Target, a helix-turn-helix protein from the Terrabacteria group: MESETLFYNRLNKLVKQSGKSYNQIERELDYPRNALANYKFGKTPSGTRLIELAEYFSVSPEYLIGNIENFNIKIVEGIFREFNFEQKVEMSNICRQWLQTSNKKRIF
Starting binder, a 90-residue minibinder: STPREEFEEIKEEVKELFREAIKKKKLDEKKYNKIMEKAYSLADKLSPKQKKKFRKELIDAGMDEIKKSTDPDIKMALLMALINLLAALL

Predicted complex (target, then binder):
């Protein structure tokens, strides 16, 4: 429990990418001093704070708590562009096959 | 160890994670989370150019393993895992 949480790791990366300090972000969000820095000690945010941080950084709340990966449109577009054509075709096939399996789970 | 050596370890761990997931039809979430932590830690040591190069290598390695499966549910889970690993290297 004393290791850094996935929440803090993701928060810290977003802060670094923003080019802003923790103090700037805390002030912009009207948070108490060190509110964000203290998450490195394993605290989880309240639901309200989670939503506010997600909105500030343009990510989903699920991304910050580790339940899903980041699906910000610009991030997804950038990652998608790095797949070659054959890999993109495979991604399409995976989605299609997955949908066919979901349909087969219907009764009869 | 060097960033290249750290990445090679991550890449091999991803390939093994995916191979085991294909055999067992289940992604080992604890191993996945540990690899994610290693990826975030490595990313802090990389230039944008190194990140882009490593992302391309990871895409190739991950997709080569994913296409060996015929199970749509496991393929989707592995694709989502791969995308998340790539996001850690942005």
């Amino acid at each position: 429990m004393e290791s850094e949480t996935l929440f803090y790791n993701r928060l810290n990366k977003l802060v670094k990418q923003s080019g802003k300090s923790y103090n700037q972000i805390e002030r912009e969000l009207d948070y108490p001093r060190n509110a964000l820095a203290n998450y490195k000690f394993g605290k989880t945010p309240s639901g309200t704070r989670l939503i506010e941080l997600a909105e500030y950084f343009s990510v989903s709340p699920e991304y910050l708590i580790g339940n899903i990966e980041n699906f910000n449109i610009k991030i997804v577009e950038g990652i998608f562009r790095e797949f070659n054509f054959e890999q993109k075709v495979e991604m399409s096939n995976i989605c299609r096959q997955w949908l066919q399996t979901s349909n087969k789970k219907r009764i009869f | 160890s060097t960033p290249r050596e750290e990445f090679e370890e991550i890449k091999e761990e991803v390939k093994e994670l995916f191979r085991e997931a294909i055999k067992k039809k289940k992604l080992d979430e604890k191993k996945y989370n540990k690899i994610m932590e290693k990826a975030y830690s490595l990313a802090d040591k990389l230039s944008p150019k190194q990140k882009k190069k490593f992302r391309k290598e990871l895409i190739d390695a991950g997709m080569d393993e994913i296409k060996k499966s015929t199970d749509p549910d496991i393929k989707m889970a592995l694709l989502m895992a791969l995308i998340n690993l790539l996001a850690a290297l942005l």

Everything below, structures and outcomes alike, is computed; no assay has tested any of these designs. Helix-turn-helix proteins are best known for binding DNA.

The site on the target combines several kinds of surface. One part is helical and polar or basic, with N9, R10, K13 and K16 near the smaller nonpolar residue L6. A second is greasy, with I75 and I79 in one stretch and I94, C95 and W98 in another. Acidic residues, E82 and E90 among them, lie between nonpolar neighbours such as F83 and M91. Loops carrying I68, E69, F71 and I107 complete the site. The starting binder meets this surface mainly with its helices 2, 3 and 4. In the model, its Y40 lies against target L6, R10 and K13, its D44 pairs with K16, its R55 pairs with E82, and its M76 covers I94, C95 and W98. The starting binder is the first current lead, and each trial is compared with the lead of its moment.

The first trial makes the mutation I59→R in binder helix 3. In the I59→R variant, predicted recognition of the target is about equal to that of the current lead, which stays unchanged. I59 rests against target E82 and F83. R59 keeps both contacts and adds a salt bridge to E82, along with a side-chain hydrogen bond to that residue's backbone. Binder R55 loses its packing against E82, though, so the new arginine may partly duplicate a role already filled.

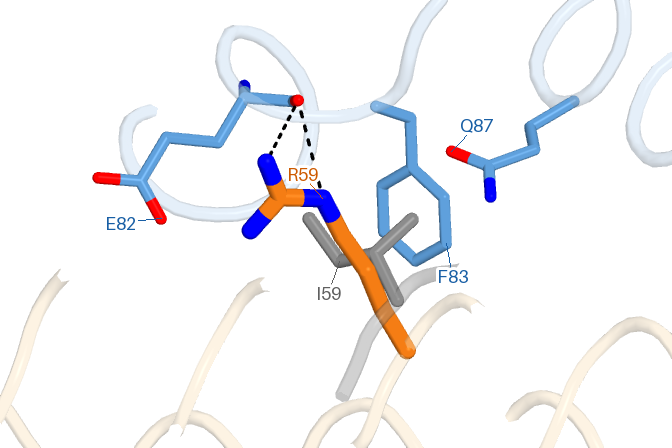
I59→R beside target residues E82, F83 and Q87, with the old side chain in gray, the new one in orange and the target in blue. Dashes in these pictures mark polar contacts in a single prediction; the text goes by what most predictions agree on, which may be fewer bonds.

The second trial is Y32→F, in binder helix 2. According to the prediction, the Y32→F variant binds the target about as well as the current lead, which is retained. Y32 makes a hydrogen bond to target E69. Phenylalanine has the same ring but no hydroxyl, so that bond goes, and F32 has no lasting contact with the target. The bond probably contributes little here.

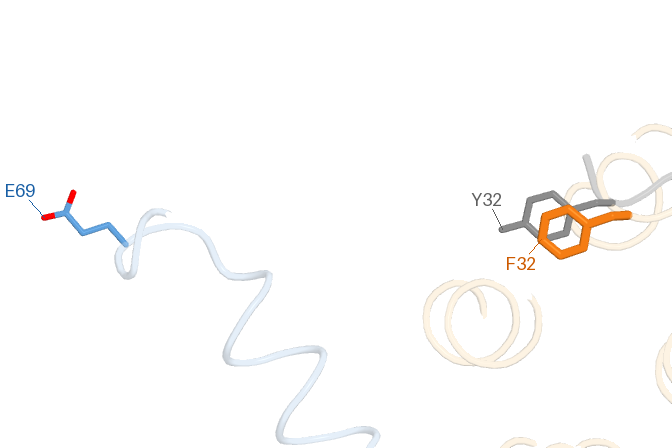
Y32→F beside target residue E69.

The third trial is M76→E, in binder helix 4. Predicted affinity, M76→E: a decline from the current lead, which is kept. M76 covers target I94, C95 and W98, a largely nonpolar patch. The model cannot place E76 reliably, so its contacts cannot be read. A likely reason for the decline is that a negatively charged side chain gains little from such a greasy surface.

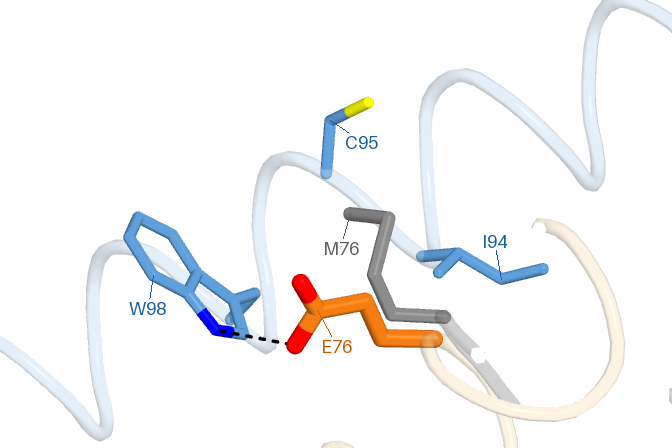
M76→E beside target residues I94, C95 and W98.

The fourth trial joins two mutations, E37→D in binder helix 2 and I59→V in helix 3. Seemingly, the double variant's predicted affinity for the target is lower than the current lead's, and the lead stands. E37 has only a marginal contact with target N9, while I59 rests on E82 and F83. Neither replacement is placed with confidence. Both side chains become smaller, which may cost contact, but the trial cannot say which mutation matters more.

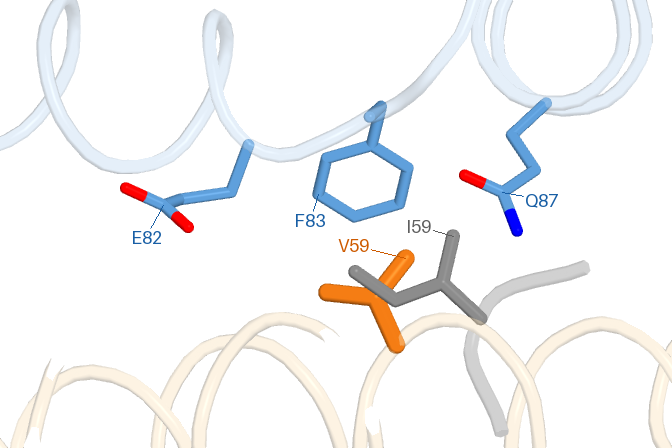
I59→V beside target residues E82, F83 and Q87.

The fifth trial also joins two mutations, E37→N in binder helix 2 and A87→G in helix 4. Note on E37→N with A87→G: predicted binding goes up, and this variant becomes the current lead. E37 had only grazed target N9. N37 forms hydrogen bonds to N9 and to the backbone of E2, and it also rests on T5. G87 stays a marginal neighbour of K13, I75 and I79, much as A87 was. Elsewhere, binder Y32 now reaches I68, M36 reaches L6 and M80 reaches E69, while D73 loses its hydrogen bond to W98. The polar amide of asparagine plausibly suits this polar spot, but the two mutations were not separated, so neither can claim the gain.

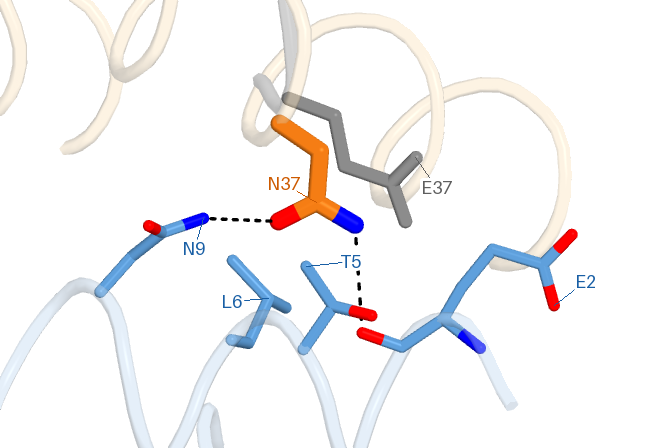
E37→N beside target residues E2, T5, L6 and N9.

The sixth trial returns to binder position 76 with M76→H. The model suggests that M76→H leaves affinity for the target about where it was, and the lead does not change. M76 spans I94, C95 and W98; H76 keeps only the contact with W98. Histidine's aromatic ring can still stack or pack against tryptophan, which may offset the lost coverage.

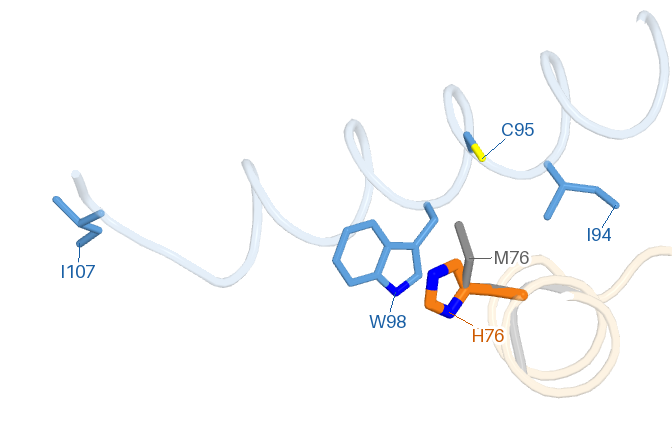
M76→H beside target residues I94, C95, W98 and I107.

The seventh trial is Y40→I, in binder helix 2. In the Y40→I variant, predicted recognition of the target is poorer than in the current lead, which remains in place. Y40 lies across target L6, N9, R10 and K13. I40 holds no lasting contact with any of them. Nearby, M36 loses L6 and D44 loses its salt bridge with K16; the close approach of binder K51 to K13, two like charges, also disappears. Isoleucine is smaller and has neither ring nor hydroxyl, so it is probably a poor substitute on this mixed polar and basic surface.

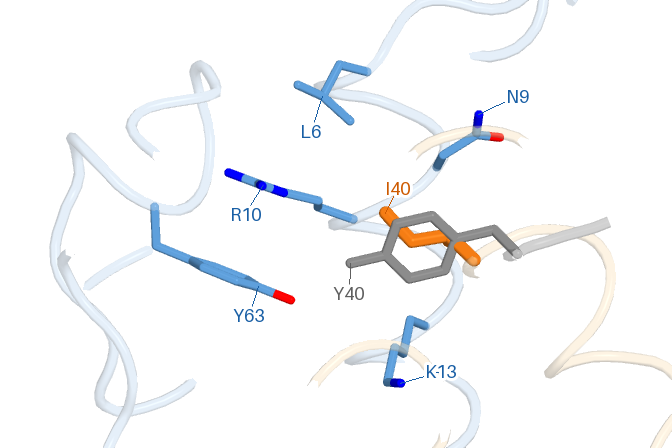
Y40→I beside target residues L6, N9, R10, K13 and Y63.

The eighth trial is G87→P, near the end of binder helix 4. According to the prediction, the G87→P variant binds the target worse than the current lead, which carries on. G87 only skirts K13, I75 and I79, whereas P87 packs firmly against I75 and I79. Yet Y32 loses I68, M36 loses L6 and M80 loses E69. Proline is rigid and fits poorly within helices, so a small shift of the binder could explain why a better local contact comes with losses elsewhere.

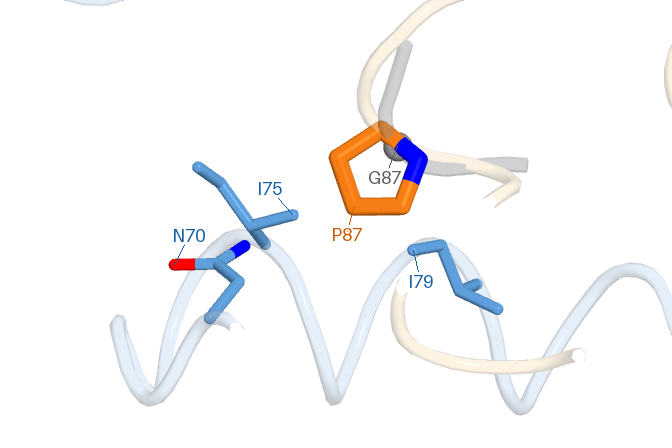
G87→P beside target residues N70, I75 and I79.

The ninth trial is M80→L, in binder helix 4. Predicted affinity, M80→L: a decline from the current lead, which is kept. M80 touches target E69, F71 and I107, but L80 keeps only F71. Leucine is also nonpolar, so the difference probably lies in shape: methionine's longer, more flexible chain can reach more of these loop residues.

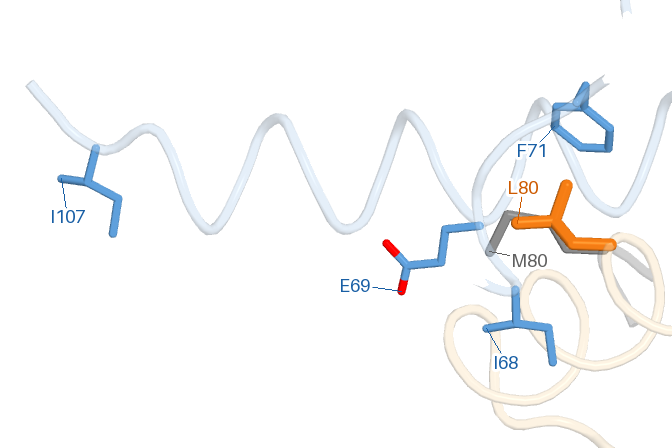
M80→L beside target residues I68, E69, F71 and I107.

The tenth trial is Y32→A, in binder helix 2. Seemingly, the Y32→A variant's predicted affinity for the target is about the same as the current lead's, and the lead holds. In this lead Y32 rests on I68, and the much smaller A32 still touches it. Around it, M36 also reaches I68, binder E29 gains a hydrogen bond to target N67, and D73 regains one to W98. These additions may make up for the lost ring.

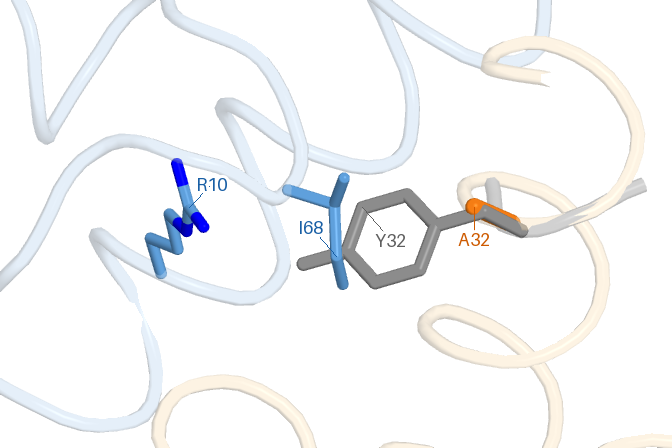
Y32→A beside target residues R10 and I68.

The eleventh trial pairs I59→R in binder helix 3 with L90→K at the chain's end. Note on I59→R with L90→K: predicted binding goes up, and the pair enters the current lead. R59 keeps the contacts of I59 with E82 and F83 and adds a salt bridge to E82 and a hydrogen bond to its backbone. L90 sits on I75 and I79, and its backbone bonds to K13. K90 keeps that backbone bond and the contact with I75, gives up I79, and forms its own salt bridge with E82. D73 also gains a salt bridge with K105. Two positive side chains near an acidic residue make sense by charge, but the pair was tried together, so the gain cannot be divided between them.

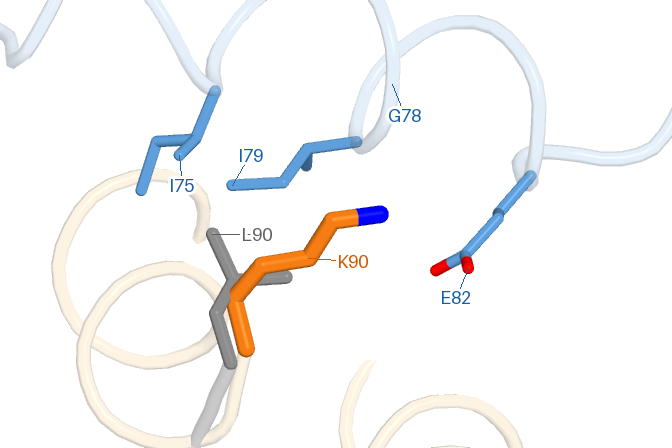
L90→K beside target residues I75, G78, I79 and E82.

The twelfth trial is K67→R, in binder helix 3. The model suggests that K67→R leaves affinity for the target about where it was, so the lead is unchanged. K67 lies against E90, and R67 forms a salt bridge with it. At the same time, binder K75 loses its own salt bridge with E90. One positive partner seems to replace another, which would fit the level result. K90 also picks up contacts with G78 and I79.

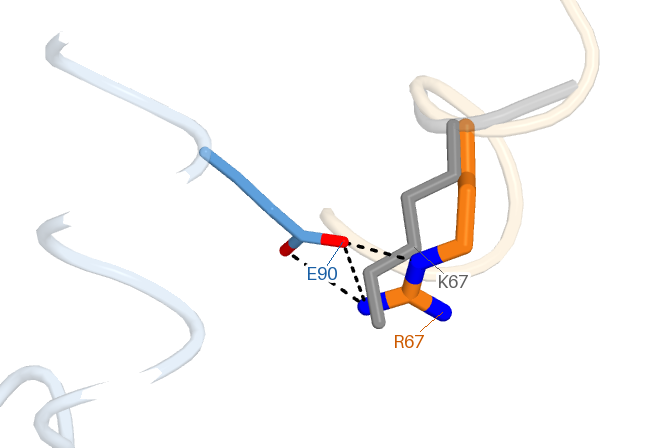
K67→R beside target residue E90.

The thirteenth trial is E29→K, in binder helix 2. In the E29→K variant, predicted recognition of the target is improved over the current lead, and K29 is carried forward. Neither E29 nor K29 has a lasting contact with the target, and no other contact changes. The mutation reverses a charge, but the contacts do not explain why that should help.

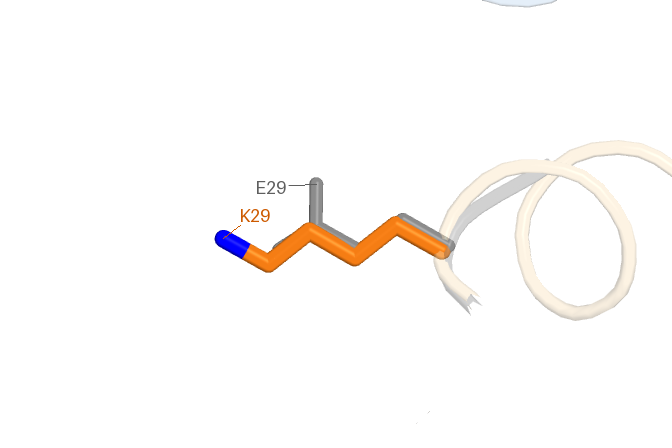
E29→K, with no target residue close enough to be drawn.

The fourteenth trial combines Y32→F in binder helix 2 with M76→H in helix 4. According to the prediction, this double variant binds the target about as well as the current lead, which stays. F32 keeps the contact of Y32 with I68. H76 again holds W98 while giving up I94 and C95. M80 loses E69, and K90 exchanges its salt bridge with E82 for a contact with G78. The binder appears to tolerate these modest losses.

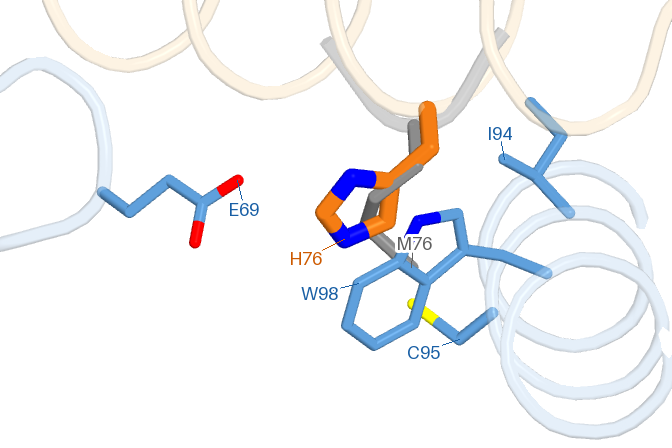
M76→H beside target residues E69, I94, C95 and W98.

The fifteenth trial is L85→F, in binder helix 4. Predicted affinity, L85→F: an improvement over the current lead, and F85 joins it. Neither L85 nor F85 has a lasting contact with the target. Contacts shift elsewhere: I74 and A77 now reach I107, and the backbone of L27 bonds to that residue's backbone, while D73 loses its salt bridge with K105. The larger aromatic side chain may act indirectly, by adjusting how the binder packs, but the contacts alone cannot prove it.

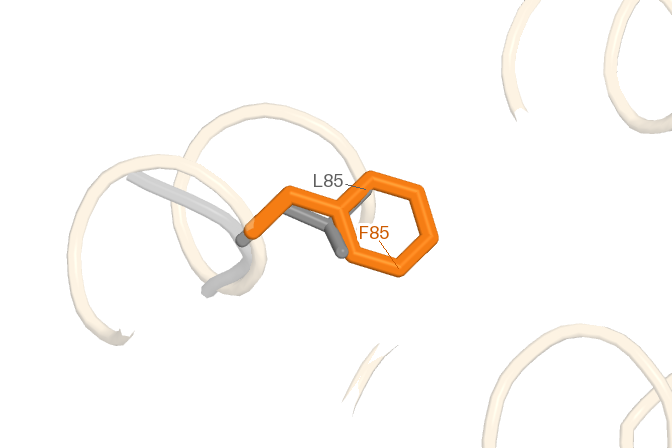
L85→F, with no target residue close enough to be drawn.

The sixteenth trial joins R59→M in binder helix 3 with L86→R in helix 4. Seemingly, this double variant's predicted affinity for the target is far lower than the current lead's, and the lead is kept. R59 pairs with E82 and rests on F83, while L86 covers I79 and F83. Neither new side chain is placed with confidence. The swap removes a positive charge beside an acidic residue and puts one on a greasy patch, either of which could hurt; the trial does not separate them.

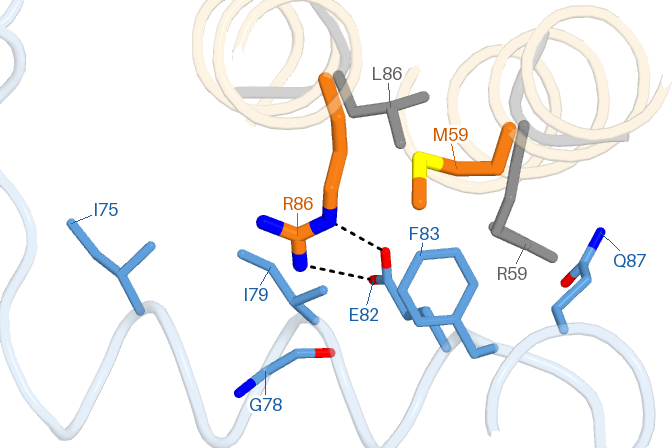
R59→M and L86→R beside target residues I75, G78, I79, E82, F83 and Q87.

The trials end here, and the overall best is the lead that came out of the L85→F trial. It carries E29→K, E37→N, I59→R, L85→F, A87→G and L90→K, and its predicted binding is far better than the starting design's.

Final binder: STPREEFEEIKEEVKELFREAIKKKKLDKKKYNKIMNKAYSLADKLSPKQKKKFRKELRDAGMDEIKKSTDPDIKMALLMALINFLGALK

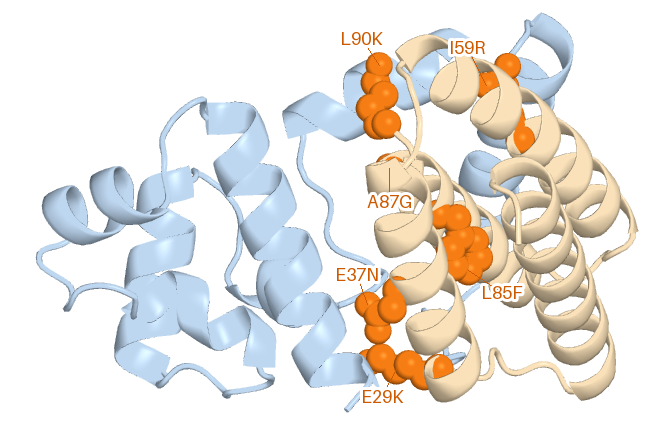
The whole final complex, with the target in pale blue, the binder in pale orange and the side chains that differ from the start shown as orange spheres.

What this target wants from a binder, as far as the predictions favor anything, is a different chemistry in each region. Facing L6, N9, R10 and K13, they favor a tyrosine at binder position 40, and isoleucine is a poor replacement. Next to it, asparagine at 37 suits the polar group around E2 and N9, though its gain arrived together with A87→G. Position 32 is forgiving: tyrosine, phenylalanine and alanine come out about level.

Around E82, positive side chains at 59 and 90 look favorable as a pair. Arginine at 59 made little difference when tried alone in the starting design, and the losses with valine and methionine there each came alongside a second mutation. Near E90, lysine and arginine at 67 serve about equally well.

Over I94, C95 and W98, position 76 accepts methionine or histidine but not glutamate. Against E69, F71 and I107, methionine at 80 is preferred to leucine. Over I79 and F83, the lead keeps a leucine at 86; putting arginine there is best avoided, although that evidence comes from a double mutation. Proline at 87 is also best avoided, even though it makes more local contact than glycine. Finally, lysine at 29 and phenylalanine at 85 are favored without touching the target, a reminder that counting contacts does not account for every predicted gain.